Binding a loop on an aromatic ring-hydroxylating dioxygenase

How do you hold on to a surface that is mostly loop? Our site, on the alpha subunit of a bacterial aromatic ring-hydroxylating dioxygenase, mixes greasy side chains and exposed backbone with charges of both signs. A binder has to accommodate them all.

Here is the target: MATGRIGFGGETGRETGRETGVETPIDPVIWNDWYVLGKSADLPAGGVGRSRLLGTDLVLWRSQAGVVQAWRDRCPHRSVQLSKGRVEGDRLRCPYHGLAFDTGGRCVDVPAHPGYTAPPQARAQTFPVQERYGLIYGCLGAPAHDLVDFPEWDKPGYRGLIAGPYAIQTSGLRAIENFLDVTHLPILHADILGSPQRPEIADYEVQITAAGVAAHNIRIWQPDPYGTGSGSEVAYDYRVARPLAAHLRKPNLNGENLALLYHITPVSETECTGWMAMALNFGAEIPDAELIAFQDRIVAQDLDNLGSHDPARLPLDPAVEFHLPSDRTSLAYRKWLKQLGVTYGVMI

And here is our starting minibinder, 92 residues long: GELDRALHKLEVDLYNLMFAFRQLRLKFYGQDRYIPGYQVIDDKFDDVKDEIDDLEDKIDDAQDNPENYDLEDLYEEYLEIKRKYERLAREL

Every structure and every effect on binding you will meet is computed, not measured in a laboratory.

The binder lays its first helix along the target's loop from Pro318 to Pro325. Nearby, the target offers acidic Asp203 and Glu205, and basic Arg328 and Lys335; the binder's second helix also reaches that lysine. We compare each design with the best so far, the incumbent, and edits carry forward only when a design replaces it.

Design 1. N16H probably impairs binding, according to the prediction. On the first helix, the binder's Asn16 rests against target Phe322 and hydrogen-bonds to the backbone of His323. Histidine does both too, though binder Gly1 loses its backbone hydrogen bond to target Glu205. The local contacts leave the setback unexplained.

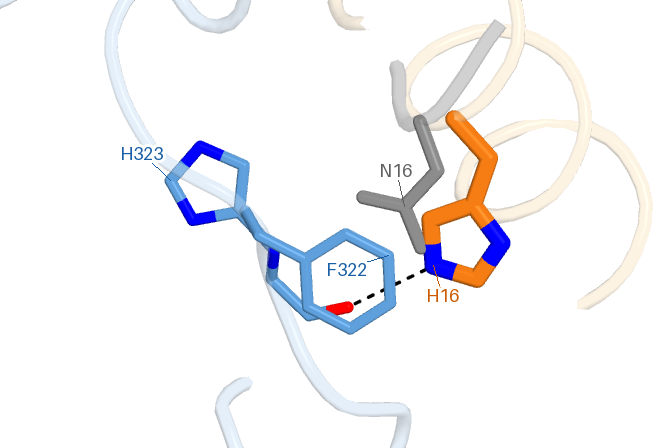
N16H beside target Phe322 and His323, with the old side chain gray, the new one orange and the target's residues blue. In every panel, a dashed line is a polar contact in that particular model; only those that persist from model to model count as bonds in the text.

Design 2. After G1A, R5K, H8R and Y15F, predicted binding deteriorates sharply. In the incumbent, Gly1 and Arg5 engage target Glu205, His8 hydrogen-bonds to the backbone of Pro325, and Tyr15 lies against Pro318, His323 and Leu331. The substitutions look mild, yet the model cannot place this binder reliably, and we cannot single out a culprit.

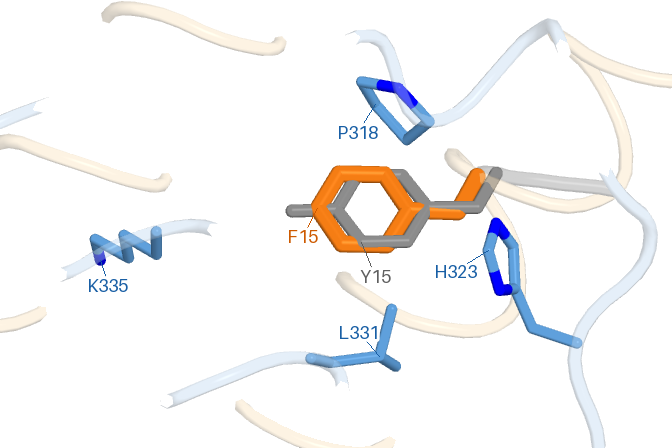
Y15F with target Pro318, His323, Leu331 and Lys335.

Design 3. Making D4F, E11K, F19V and E56A in the binder greatly weakens modelled binding. Asp4 and Glu11 normally form salt bridges with target Arg328 and Lys335, Phe19 covers Ala319 through Phe322, and Glu56 only grazes Pro318. No trustworthy arrangement emerges. Removing acids opposite basic residues while shrinking a broad hydrophobic contact is a plausible cause.

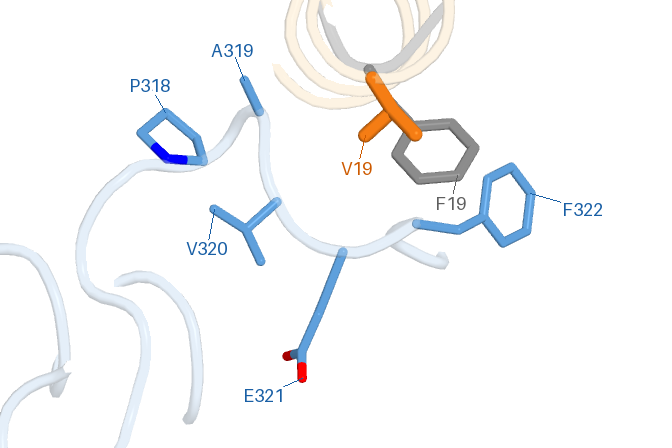
F19V with target residues Pro318 through Phe322.

Design 4. Carrying N65D, the binder is expected to attach about as firmly as before. This binder loop position makes no lasting contact with the target as either amide or acid. The incumbent stays.

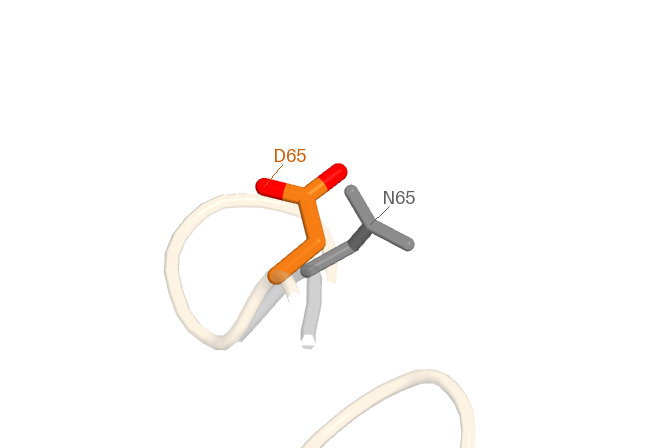
N65D, with no target residue close enough to draw.

Design 5. With E56V, predicted affinity stays about where it was. On the second helix, Glu56's glancing touch on target Pro318 disappears, while binder Asn16 now leans on His323. That touch seems dispensable, but we keep the incumbent.

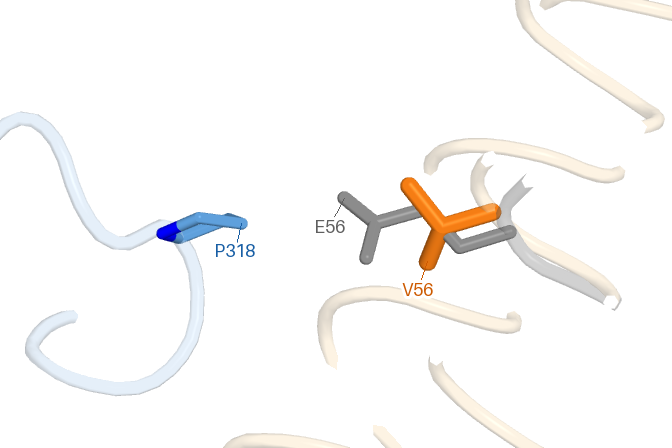
E56V near target Pro318.

Design 6. R5L, E11A, F19Y and Q63L together probably make little difference to computed binding. Leu5 still touches target Asp203 but cannot form arginine's salt bridge to Glu205. Ala11 and Leu63 give up a salt bridge and a hydrogen bond to Lys335. Tyr19 keeps Val320 through Phe322 and loses Ala319. Meanwhile, binder Lys9 pairs with Asp203, perhaps compensating. So these polar contacts can go, at least in this combination. Nothing carries forward.

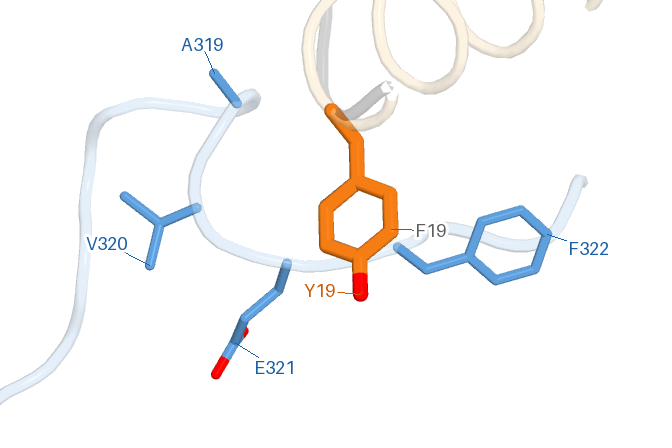
F19Y with target Ala319, Val320, Glu321 and Phe322.

Design 7. After D4S, N16I, F19M and Q63H, modelled binding deteriorates badly, and the binder's position becomes uncertain. Serine lacks Asp4's charge for target Arg328, isoleucine lacks Asn16's amide for the His323 backbone, and methionine replaces Phe19's flat ring with a flexible chain. Histidine also alters Gln63, a partner of Lys335. Any of these could contribute.

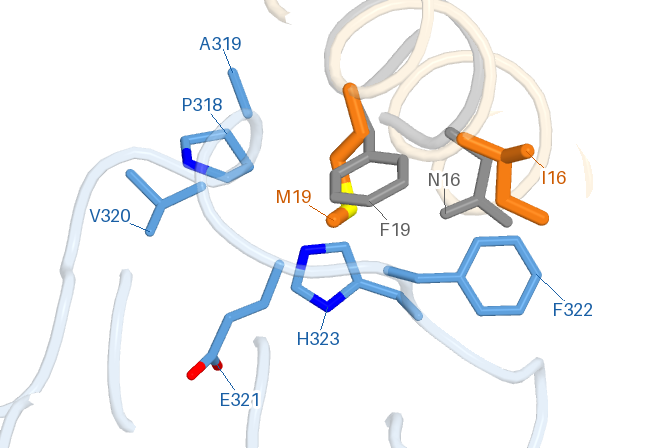
F19M and N16I, laid onto the incumbent's pose, with target Pro318 through His323.

Design 8. E11D alone greatly weakens predicted binding. Glu11 forms a salt bridge with target Lys335; with aspartate, we get no dependable complex. You might blame the shorter reach, but alanine was tolerated here in design 6, among other edits. A lost bridge is therefore an incomplete explanation. Perhaps a charge held so close to the helix sits badly, or aspartate destabilizes the helix itself.

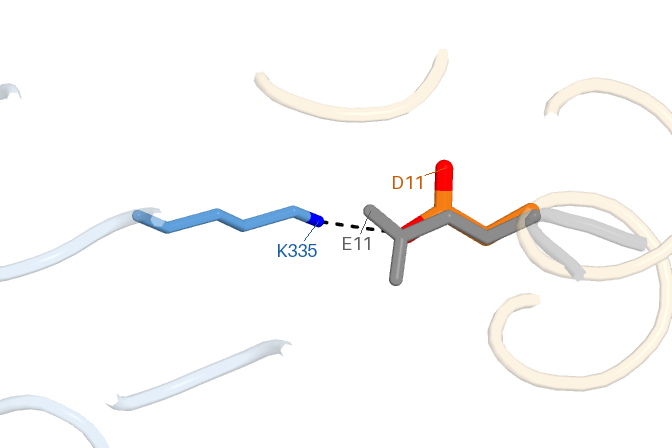
E11D near target Lys335.

Design 9. Carrying H8N, the binder should attach less firmly in the model. Asparagine still rests on target Arg328 but loses His8's hydrogen bond to the Pro325 backbone. Both side chains can donate a hydrogen bond, so histidine's reach and shape presumably matter.

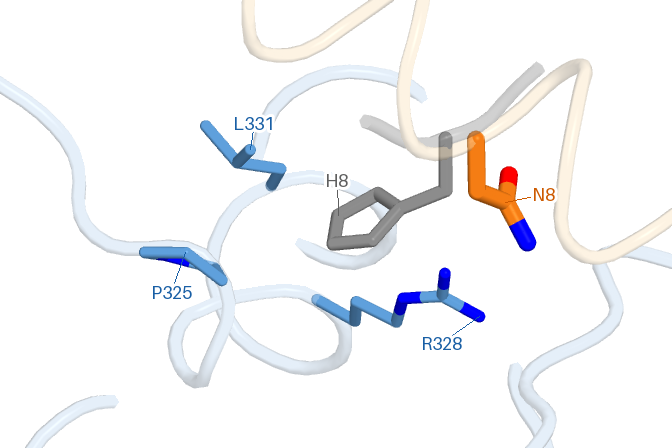
H8N with target Pro325, Arg328 and Leu331.

Design 10. With K9Y, predicted affinity rises. Lys9, on the first helix, has no persistent partner in the incumbent. Tyrosine hydrogen-bonds to target Asp203 and lies against both it and Pro325. The chemistry seems well matched: a hydroxyl for the acid, an aromatic face for the proline ring. This is our new incumbent.

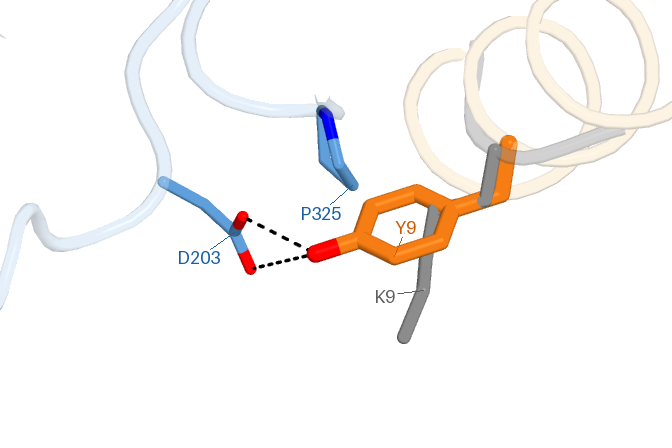
K9Y with target Asp203 and Pro325.

Design 11. D4Y, Y15I, N16S and M18W probably impair binding severely; the prediction settles on no clear orientation. Asp4's charge opposite target Arg328 is gone, as are Tyr15's ring and Asn16's amide beside His323. Tryptophan also adds bulk where Met18 meets Pro318 and Ala319. We cannot separate these effects.

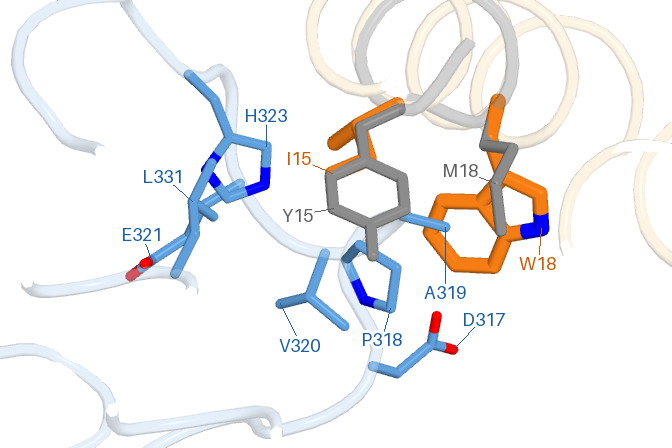
Y15I and M18W, laid onto the incumbent's pose, with target Asp317 through Glu321, His323 and Leu331.

Design 12. After R5D, E11I, N16T and Q63A, computed binding deteriorates. The incumbent's Arg5 now pairs with target Asp203, so Asp5 puts acid beside acid, although it takes over Asp4's salt bridge to Arg328. Asp4 keeps a backbone hydrogen bond there instead. Ile11 and Ala63 let go of Lys335, Thr16 keeps Phe322 but loses His323, and binder Phe19 slips off Ala319. The losses apparently outweigh the gains.

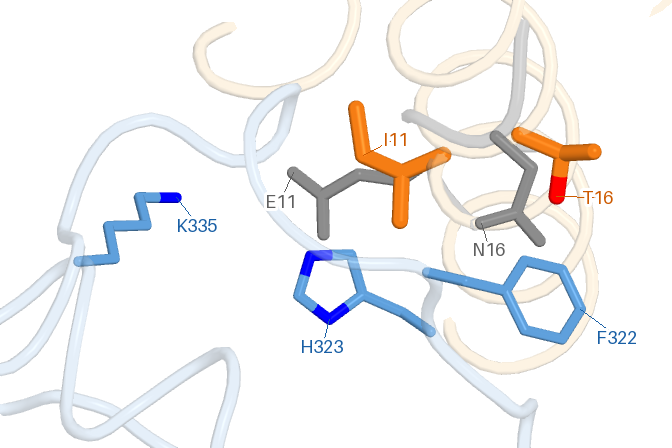
N16T and E11I with target Phe322, His323 and Lys335.

Design 13. Introducing D4N, Y9R, V12I and R22L greatly weakens modelled binding, leaving no credible docked structure. The edits neutralize the partner of target Arg328, remove Tyr9's ring, enlarge Val12 against His323, Leu324 and Pro325, and shorten Arg22 beside Ala319 and Val320. Crowding at position 12 is possible, but untested on its own.

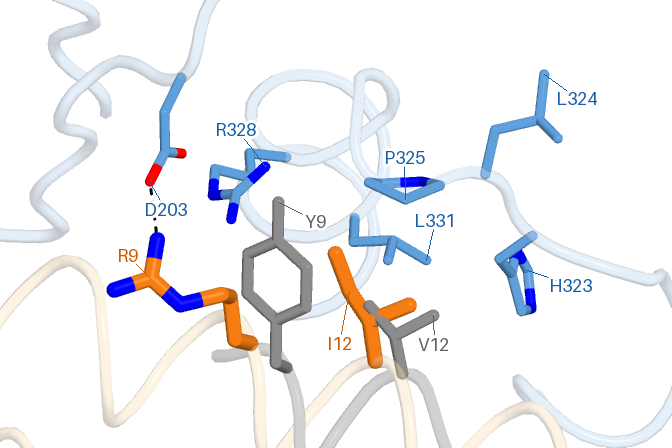
V12I and Y9R with target Asp203, His323 through Pro325, Arg328 and Leu331.

Design 14. Carrying F21H, Y34R, I52M and Q63R, the binder is predicted to attach more firmly. Positions 21, 34 and 52 have no sustained target contact before or after. Arg63 trades glutamine's hydrogen bond to target Lys335 for a positive charge near Lys335 and Arg328, and binder Met18 loses Pro318. These contacts do not explain the gain. All four edits enter the new incumbent.

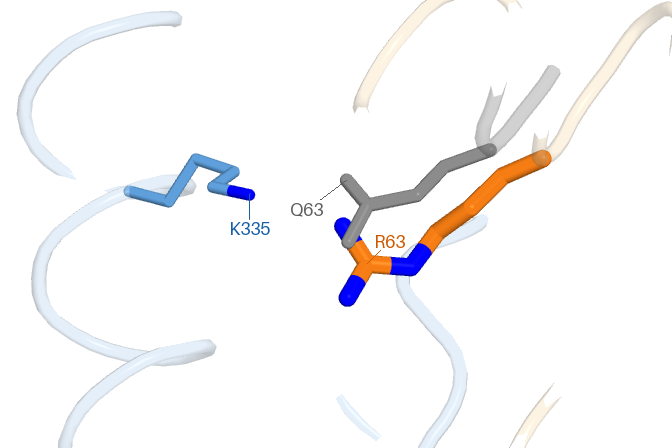
Q63R near target Lys335.

Design 15. With H8Y, Y9K, N16F and F19W, expected affinity falls steeply, and the binder shifts. Tyr8 hydrogen-bonds to the target backbone at Pro325 and Arg328 and reaches Leu331. But Lys9 merely brushes Asp203, Phe16 loses the His323 hydrogen bond, and Trp19 leaves Ala319 and Val320. Binder Arg5 also loses its bridge to Asp203, and Val12 its contact with Leu324. Larger rings may be levering the helix out of place.

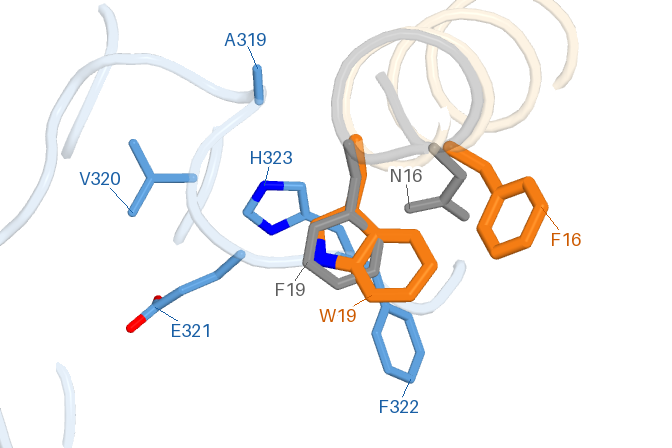
F19W and N16F with target Ala319 through His323.

Design 16. Y29E, I35D, V48I and D64E probably improve binding, the model says. Position 29 is on the first helix, 35 in a loop, and 48 and 64 on the second helix. None steadily touches the target before or after, so contacts offer no explanation; an effect on the binder's own fold is conceivable. This design becomes the incumbent.

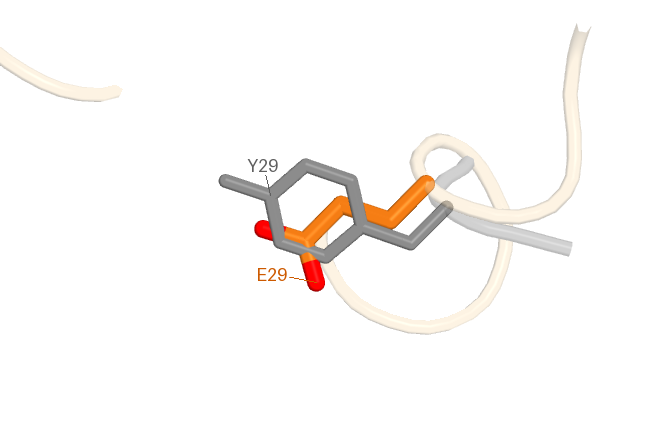
Y29E, with no target residue close enough to draw.

Design 17. After N16F, predicted binding deteriorates. Phenylalanine keeps the contact with target Phe322 but cannot hydrogen-bond to the His323 backbone, and binder His8's added contact with Pro325 does not make up the difference. Remember that histidine kept that bond and still fell short. Position 16 seems to need asparagine's compact shape as well as its polarity.

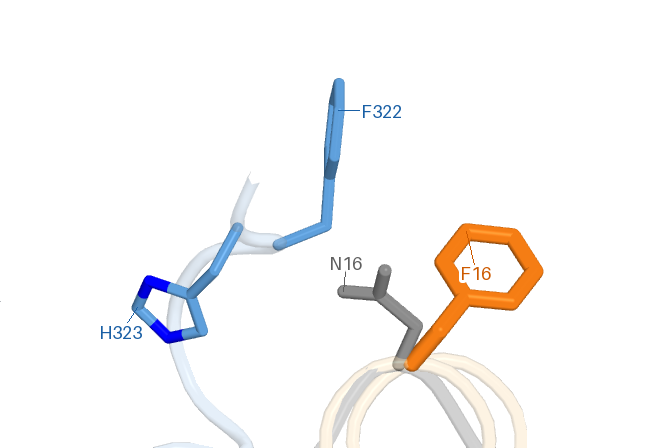
N16F with target Phe322 and His323.

Our overall best is design 16, carrying K9Y and the edits of designs 14 and 16. Its interface is confidently modelled, and its predicted binding is far better than the starting binder's.

Here is its sequence: GELDRALHYLEVDLYNLMFAHRQLRLKFEGQDRRDPGYQVIDDKFDDIKDEMDDLEDKIDDARENPENYDLEDLYEEYLEIKRKYERLAREL

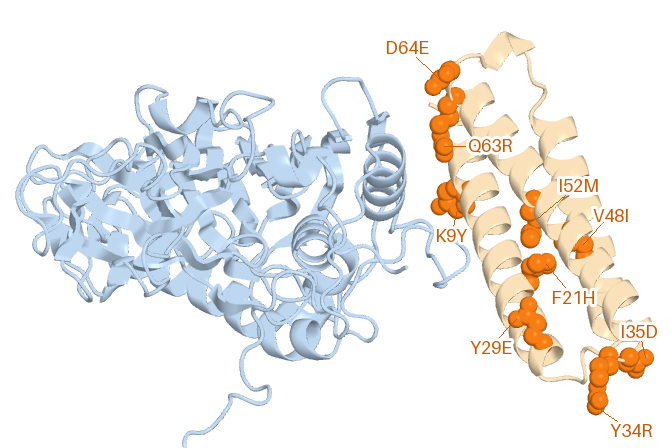
The final complex, target pale blue and binder pale orange, with side chains that differ from the start as orange spheres.

So what does this target want? The predictions favor a helix whose side chains fit the loop closely. Single edits give the firmest evidence: histidine at binder position 8 and asparagine at 16 for the target's backbone, tyrosine at 9 for Asp203 and Pro325, and glutamate rather than aspartate at 11, opposite Lys335.

The best model also uses Val12, Tyr15, Met18, Phe19 and the long side chain of Arg22 to cover the loop, with Asp4, Arg5 and Asp60 pairing with target Arg328, Asp203 and Lys335, respectively. These were never changed individually, so their roles are less certain. The predictions argue against rings at position 16, asparagine at 8, and changing several of the helix's contact residues at once. They also favor two sets of edits lying mostly away from the interface, for reasons the contacts do not reveal.